Side-chain swaps in a nanobody against an arachnid histone acetyltransferase

A phenylalanine at the very end of the target chain marks this site on an arachnid histone acetyltransferase, alongside a largely hydrophobic helical surface and a loop bearing a tyrosine. All complexes here are modelled, and all outcomes are predicted rather than measured.

Target sequence: MVKGHYLCIKLDVKDHKLYCQNLCLMAKLFLDHKTLYFDVEPFLFYVLTECDKHGAHLVGYFSKEKESPDGNNVACILTLPPYQRKGFGKFLIAFSYELTKKEHAIGSPEKPLSYLGKLSYRSYGSWVIMDILKGYRGALSVKGLSHMSSITQCDIISTF

Starting nanobody: QVQLVESGGGLVQPGGSLRLSCAASGFTDDYGVMGWFRQDPGKEREFVAALMLGVPLRAYADSVKGRFTISRDNAKNTLYLQMNNPKPEDTAVYYCARLTLRKTSKGYELVDYWGQGTQVTVSS

In silico complex, binder last:
Amino acid sequence: MVKGHYLCIKLDVKDHKLYCQNLCLMAKLFLDHKTLYFDVEPFLFYVLTECDKHGAHLVGYFSKEKESPDGNNVACILTLPPYQRKGFGKFLIAFSYELTKKEHAIGSPEKPLSYLGKLSYRSYGSWVIMDILKGYRGALSVKGLSHMSSITQCDIISTF
Amino acid sequence: QVQLVESGGGLVQPGGSLRLSCAASGFTDDYGVMGWFRQDPGKEREFVAALMLGVPLRAYADSVKGRFTISRDNAKNTLYLQMNNPKPEDTAVYYCARLTLRKTSKGYELVDYWGQGTQVTVSS
Repeated sequence: MVKGHYLCIKLDVKDHKLYCQNLCLMAKLFLDHKTLYFDVEPFLFYVLTECDKHGAHLVGYFSKEKESPDGNNVACILTLPPYQRKGFGKFLIAFSYELTKKEHAIGSPEKPLSYLGKLSYRSYGSWVIMDILKGYRGALSVKGLSHMSSITQCDIISTF
Repeated sequence: QVQLVESGGGLVQPGGSLRLSCAASGFTDDYGVMGWFRQDPGKEREFVAALMLGVPLRAYADSVKGRFTISRDNAKNTLYLQMNNPKPEDTAVYYCARLTLRKTSKGYELVDYWGQGTQVTVSS
């Protein structure tokens, strides 16, 4: 549960190219599979900050392709170490799926995920499935779960 | 020969306690969801509580939260529902359920298994 003055900011790369590039370079320190740092224009960045009298301090972020041919709703996602295991990762994941629902789509994060990323996505998926099952009457399918949640069928299966 | 067998139902006074058990047998996997549902005559079956196997996640209906506790003894493959401070509106047939995946030639399908139910009556 996030308390206090937190703000999630959508950044269009046109207005913040250097910041987004630096964010990608910083993220490489934590994400072994990250390979793209300079060509950030195809992406939107959603940045979570903790705001106080000294300014906005980075908590974590995710990036998203403006047009994803593979159906990815997240390209890169990171929660900084001081903020890990406090619910911020799940918040970012939830936010990405709310965007996907508003797009009337079904999506999945770009793979591979980090170890912490795998745990966070399984935790989120488990919570969503259990919430849906509160209304279960014996007529729900993997496809149905996928449509209600915007989580892919493969990711639903993997959460079990 | 998968099977879910409920036990422990009966008559209980308001404010007392009752513990339901569900013995599971014949399952070859240890993943999915196990839970309790209940049904009054003439009404639709409603969710009571569930847990997901292999993950420390439990869910409760708002009407029982804080009063009922779901748990599982993994060694005995037995699911429990501890019903503390029951109210007359908790009177129902309680069903144990297991929701899991079954691999088929076309992929995975969601499969549910149900017990036959056990009556719980909360009377003044």

Numbering is sequential along each chain, not by an antibody scheme. Initially, the binder's CDR1 loop meets target Met130, Leu133 and Phe160, CDR2 lies along the helix around Met130, and CDR3 reaches from Tyr136 to Phe160. Binder framework residues contact target Lys134, Tyr136 and Arg137.

The first candidate changes binder leucine 110 to alanine, at a CDR3 position resting against target Leu140, Ser141 and Phe160. It ranks worse than the start. Alanine touches Ser141 and Val142, while binder Leu99 picks up Phe160. A methyl group probably underfills this hydrophobic patch.

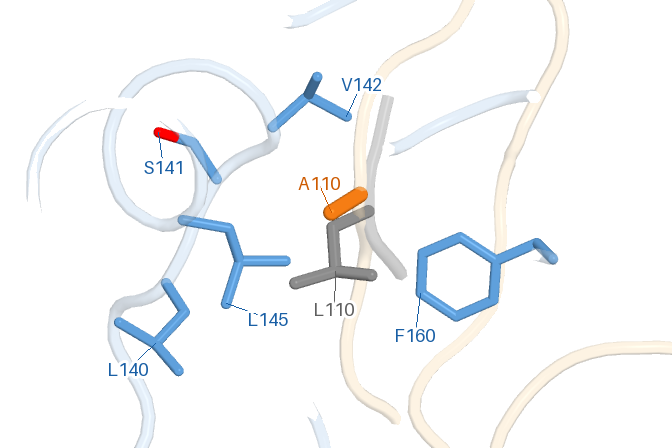
Leucine 110 to alanine near target Leu140, Val142 and Phe160, with the old side chain gray, the new orange and target residues blue. Throughout, dashed lines are the polar contacts of just the one model drawn; the text follows the consensus of the predictions, so the two can differ.

Next come glycine 32 to threonine, leucine 53 to phenylalanine and leucine 99 to threonine. Gly32 in CDR1 grazes target Phe160, Leu53 in CDR2 has no consistent partner, and Leu99 in CDR3 contacts target Leu133 and Tyr136. The predicted effect is strongly negative. No reliable pose emerges, so contacts cannot explain the drop.

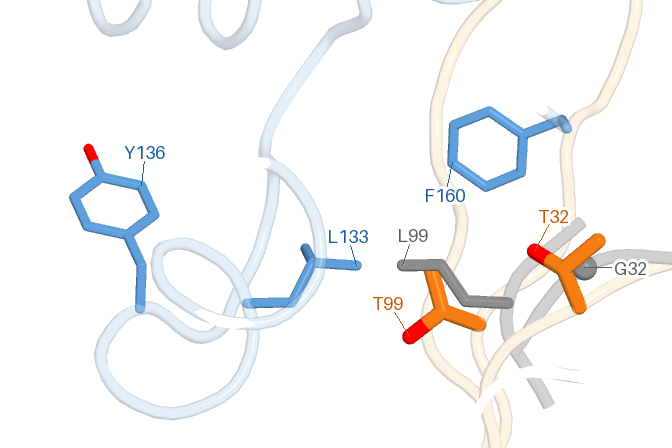
Leucine 99 to threonine and glycine 32 to threonine, with target Leu133, Tyr136 and Phe160.

Within CDR3, leucine 99 to glutamine is paired with leucine 101 to phenylalanine. The former leucine meets target Leu133 and Tyr136, the latter Ile157 and Phe160. This candidate scores far below the start and cannot be placed with confidence. Either a polar amide or a bulky ring could disturb the hydrophobic packing.

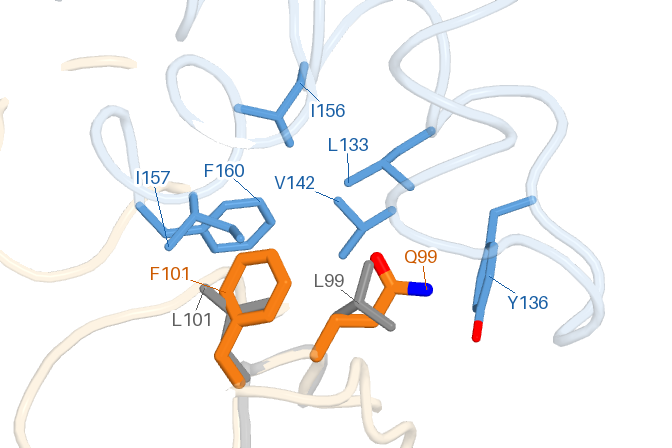
Leucine 101 to phenylalanine and leucine 99 to glutamine, overlaid on the earlier pose near target Leu133, Tyr136, Ile157 and Phe160.

Leucine 57 to phenylalanine and tyrosine 108 to tryptophan enlarge a CDR2 residue on target Ser126 and Met130 and a CDR3 residue on target Ile157. The pair ranks worse. Phe57 adds target Trp127 and Trp108 keeps Ile157, so the contacts offer no clear cause.

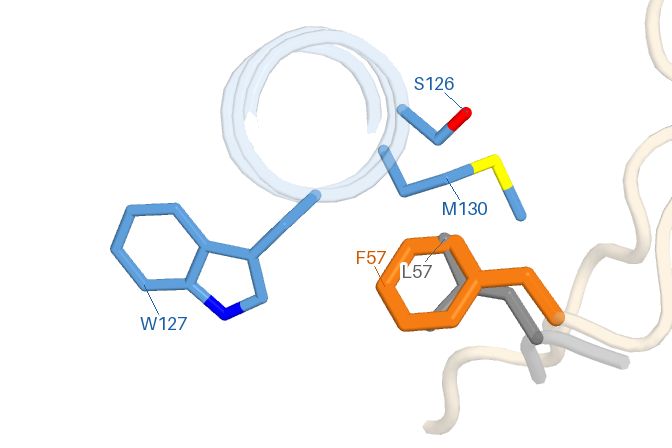
Leucine 57 to phenylalanine, with target Ser126, Trp127 and Met130.

Another candidate combines leucine 53 to aspartate, alanine 59 to leucine and leucine 110 to threonine. Leu53 lacks a regular partner, Ala59 in CDR2 brushes target Met130 and Lys134, and Leu110 occupies the patch around target Leu140. The combination is predicted to be severely damaging and yields no dependable pose. A smaller, more polar residue at 110 is one possible contributor.

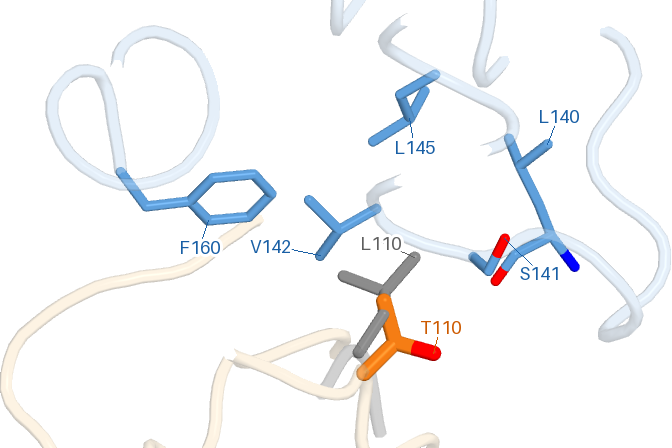
Leucine 110 to threonine, overlaid on the earlier pose near target Leu140, Ser141 and Phe160.

Leucine 51 to phenylalanine accompanies leucine 110 to isoleucine. Leu51 in CDR2 only skims target Met130, whereas Leu110 meets target Leu140, Ser141 and Phe160. The modelled interface improves, and this becomes the running best. Phe51 still skims Met130, and Ile110 trades Phe160 for target Val142 and Leu145. Binder Met52 gains target Thr159 and Phe160, the Leu53 backbone hydrogen-bonds to target Arg122, and Leu57 leaves target Ser126. Phe51 may reposition CDR2, although neither swap is isolated.

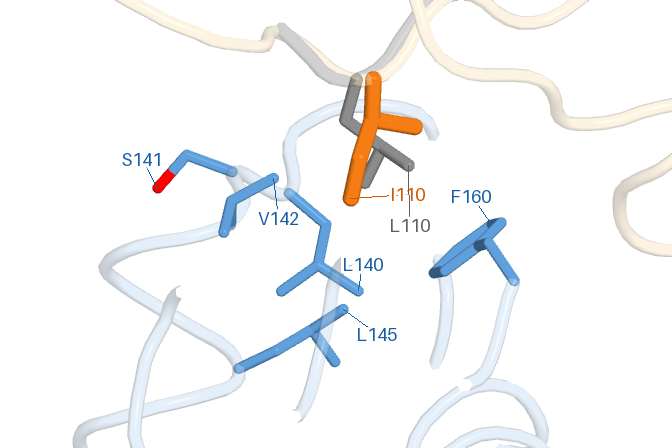
Leucine 110 to isoleucine, with target Leu140, Val142, Leu145 and Phe160.

On this background, phenylalanine 51 to leucine is combined with valine 55 to glycine. Phe51 hardly reaches target Met130, while Val55 in CDR2 lies against target Arg122 and Ser126. The candidate scores below the running best. Gly55 has no lasting contact, and the new Met52 and Leu53 interactions disappear. That fits an indirect role for Phe51, though losing the valine could also be responsible.

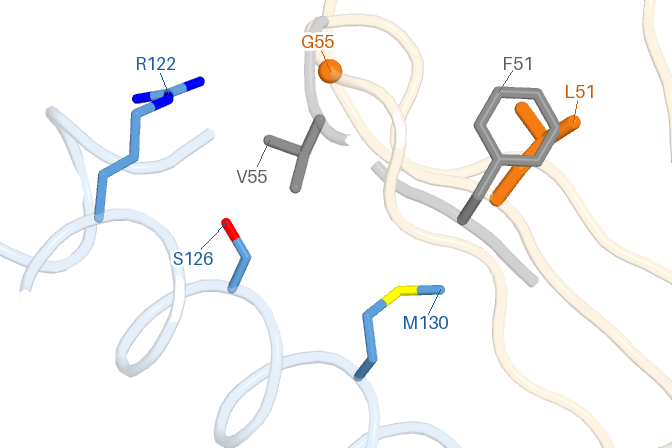
Valine 55 to glycine and phenylalanine 51 to leucine, with target Arg122, Ser126 and Met130.

The next swaps are methionine 52 to tyrosine and tyrosine 108 to isoleucine. Met52 in CDR2 spans target Ser126, Ile129, Thr159 and Phe160, and Tyr108 covers target Ile157. The result ranks far worse, with no trustworthy pose. A rigid ring may not fit where flexible methionine does, but the swap at 108 may matter too.

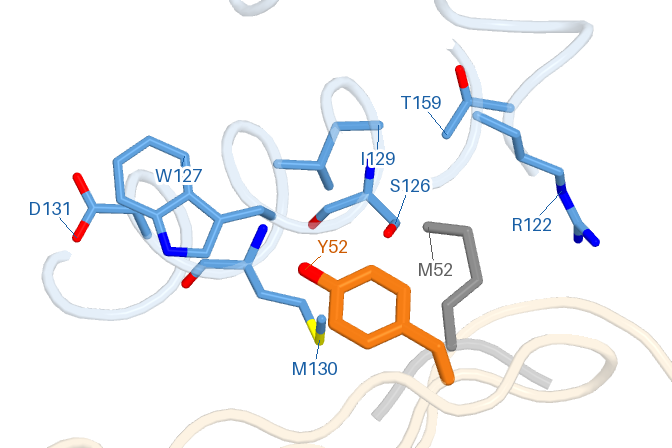
Methionine 52 to tyrosine, overlaid on the earlier pose near target Ser126, Ile129, Met130 and Thr159.

Leucine 99 to isoleucine alters a residue that now only brushes target Leu133 and Phe160. The swap is predicted to be advantageous and is carried forward. Ile99 sits against target Leu133 and Tyr136. Since size and hydrophobicity hardly change, the gain probably comes from shape.

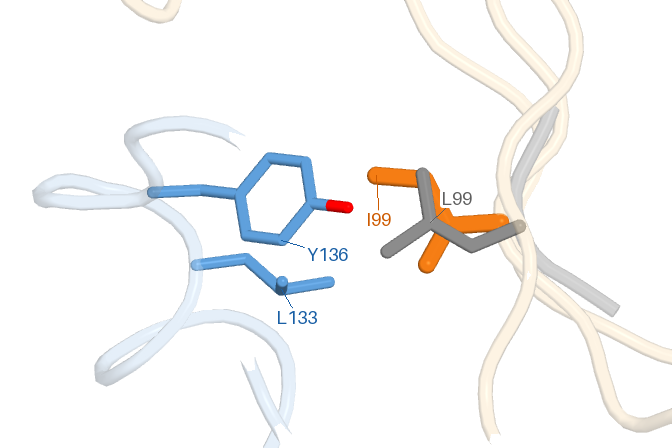
Leucine 99 to isoleucine, with target Leu133 and Tyr136.

In CDR1, tyrosine 31 to glycine joins glycine 32 to asparagine. Tyr31 leans on target Phe160, which Gly32 just reaches. The predicted effect is negative. Gly31 loses the contact and Asn32 takes it up, but an amide is probably a poor substitute for aromatic packing.

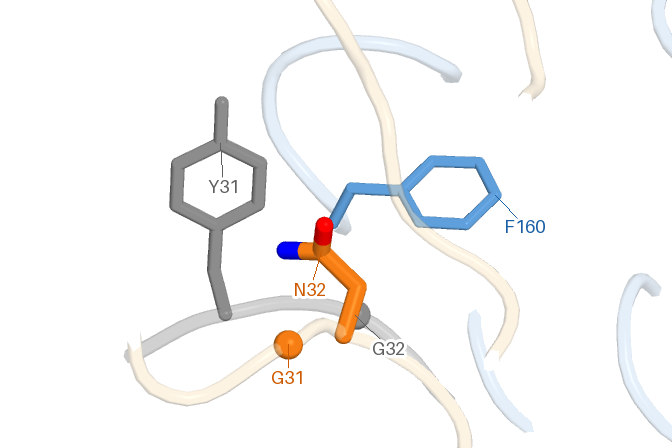
Tyrosine 31 to glycine and glycine 32 to asparagine, with target Phe160.

The same neighbours of target Phe160 then change by tyrosine 31 to phenylalanine and glycine 32 to alanine. The modelled interface deteriorates sharply. Phe31 only grazes Phe160, and Ala32 has no consistent partner. Binder Glu44 and Met52 lose packing against target Arg137 and Thr159, respectively, and the hydrogen bond to Arg122 disappears. The loop may depend on the tyrosine hydroxyl or on glycine's backbone freedom.

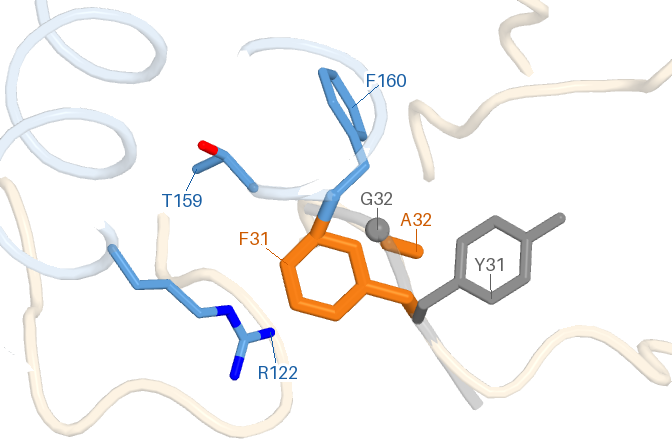
Tyrosine 31 to phenylalanine and glycine 32 to alanine, with target Arg122, Thr159 and Phe160.

Leucine 57 to valine shortens a side chain now lying on target Trp127 and Met130. It is predicted to be tolerated, ranking about level, and the running best keeps leucine. Valine retains both contacts, which may explain the tie.

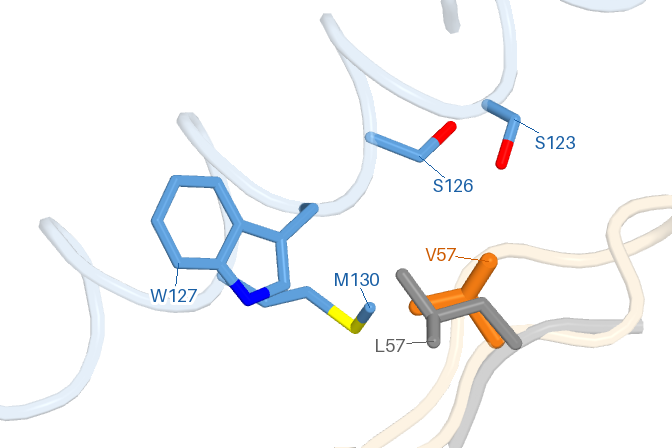
Leucine 57 to valine, with target Trp127 and Met130.

Glycine 32 to glutamine, leucine 53 to isoleucine and leucine 57 to asparagine come together. Gly32 skims target Phe160, the Leu53 backbone bonds to target Arg122, and Leu57 covers target Trp127 and Met130. The candidate ranks worse. Ile53 preserves the bond, Gln32 finds no stable partner, and Asn57 only brushes target Ser123 and Met130. Lost hydrophobic cover on the helix is a plausible cause.

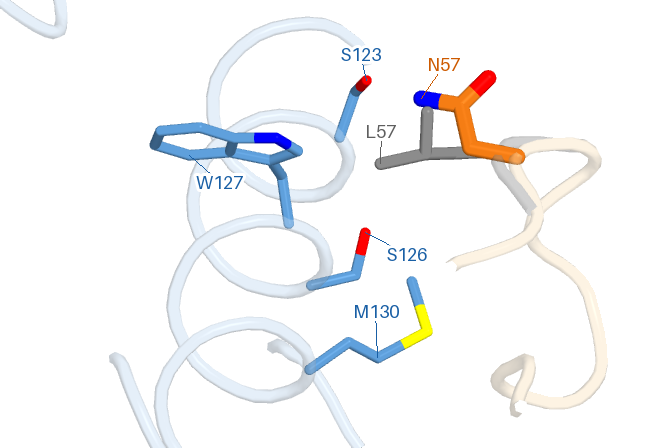
Leucine 57 to asparagine, with target Ser123, Trp127 and Met130.

Another combination is leucine 57 to tyrosine, isoleucine 99 to phenylalanine and isoleucine 110 to leucine. On the target, Leu57 touches Trp127 and Met130, Ile99 touches Leu133 and Tyr136, and Ile110 touches Leu140, Ser141, Val142 and Leu145. This candidate scores above the running best and replaces it. Both rings keep their predecessors' partners, and Leu110 exchanges Val142 and Leu145 for Phe160. Binder Val33 gains Phe160 and Phe47 gains Leu133, while binder Glu44, Met52 and Asp112 each shed some packing. The rings may fill the interface more fully, but no single swap can be credited.

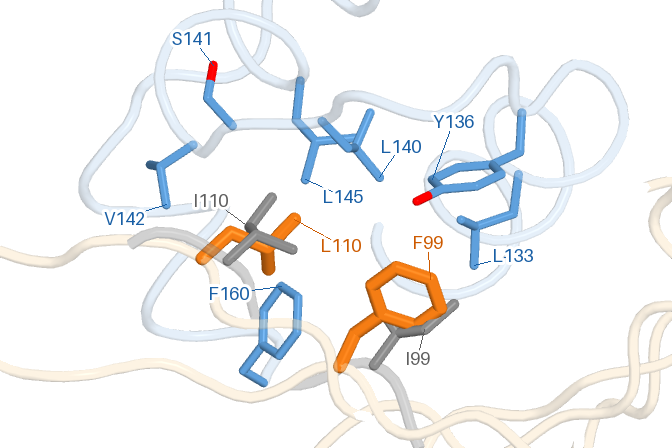
Isoleucine 110 to leucine and isoleucine 99 to phenylalanine, with target Leu133, Tyr136, Leu140 and Phe160.

Tyrosine 31 to aspartate and phenylalanine 99 to histidine replace one ring on target Phe160 and another on target Leu133 and Tyr136. The predicted effect is strongly negative. Asp31 makes no lasting contact, His99 keeps only Leu133, and binder Phe37 also leaves Tyr136. Binder Arg45 approaches the like-charged target Arg137. Added polarity probably suits these hydrophobic surfaces poorly.

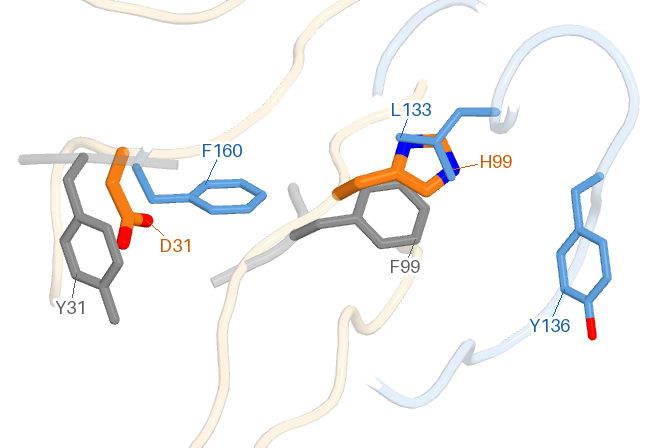
Phenylalanine 99 to histidine and tyrosine 31 to aspartate, with target Leu133, Tyr136 and Phe160.

Valine 55 to isoleucine is paired with phenylalanine 99 to leucine. Val55 meets target Arg122 and Ser126, and Phe99 meets target Leu133 and Tyr136. The pair ranks far worse. Ile55 keeps its partners, but binder Leu99 and Phe37 lose Tyr136, and binder Val33 and Met52 lose target Phe160. This suggests that Phe99 helps seat neighbouring residues, although Ile55 may contribute to the drop.

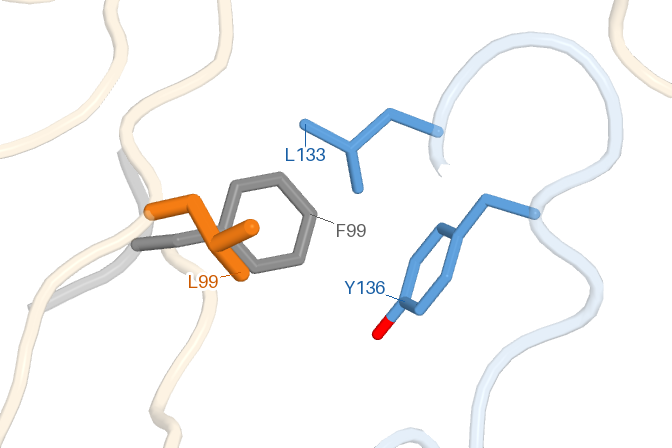
Phenylalanine 99 to leucine, with target Leu133 and Tyr136.

Leucine 110 to arginine changes the residue against target Leu140, Ser141 and Phe160. It is predicted to be severely damaging, and no reliable pose remains. The patch probably cannot accommodate a long, charged side chain.

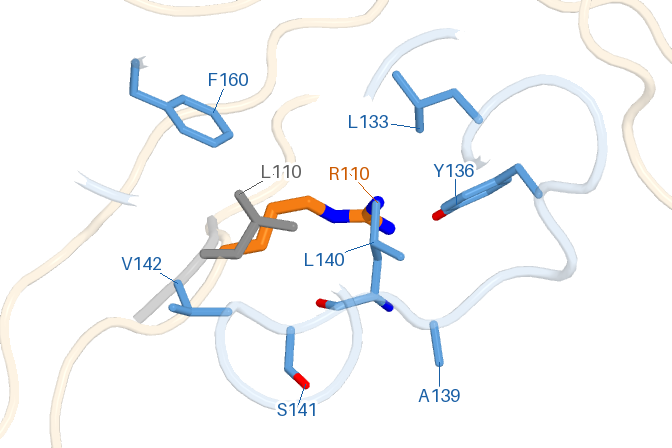
Leucine 110 to arginine, overlaid on the earlier pose near target Leu140, Ser141 and Phe160.

The overall best carries Phe51, Tyr57 and Phe99, each in place of a starting leucine. It ranks far better than the start, with a confidently predicted interface.

Final nanobody: QVQLVESGGGLVQPGGSLRLSCAASGFTDDYGVMGWFRQDPGKEREFVAAFMLGVPYRAYADSVKGRFTISRDNAKNTLYLQMNNPKPEDTAVYYCARFTLRKTSKGYELVDYWGQGTQVTVSS

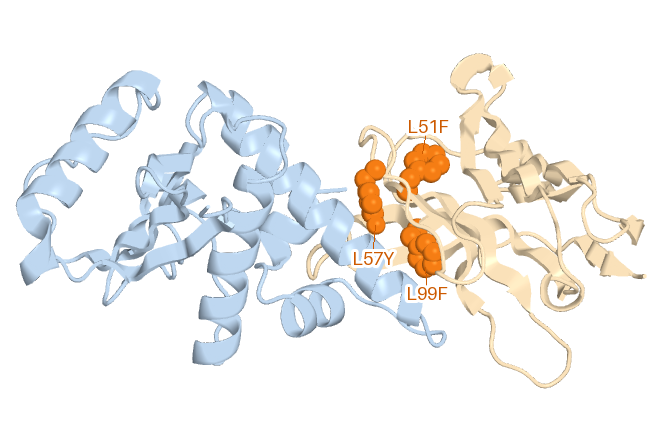
The final complex, with the target pale blue, the binder pale orange and side chains that differ from the start as orange spheres.

The predictions favor a closely fitted, mostly hydrophobic binder surface. Position 99 should reach both target Leu133 and Tyr136, as phenylalanine and isoleucine do, and position 110 suits leucine or isoleucine beside target Leu140. Position 57 covers target Trp127 and Met130 with tyrosine in the best design, and also accepts leucine or valine. Tyr31 and Gly32 are best retained beside target Phe160, Phe51, Met52 and Val55 in CDR2, and Leu101 and Tyr108 against target Ile157, though that evidence comes from combined swaps. Binder Phe37, Asp112 and Trp114 surround target Tyr136, and binder Glu44 forms a salt bridge with target Arg137, but these positions are untested. The predictions disfavor alanine or arginine at 110 and, less certainly, polar residues at 99, asparagine at 57 and a bulky ring at 52.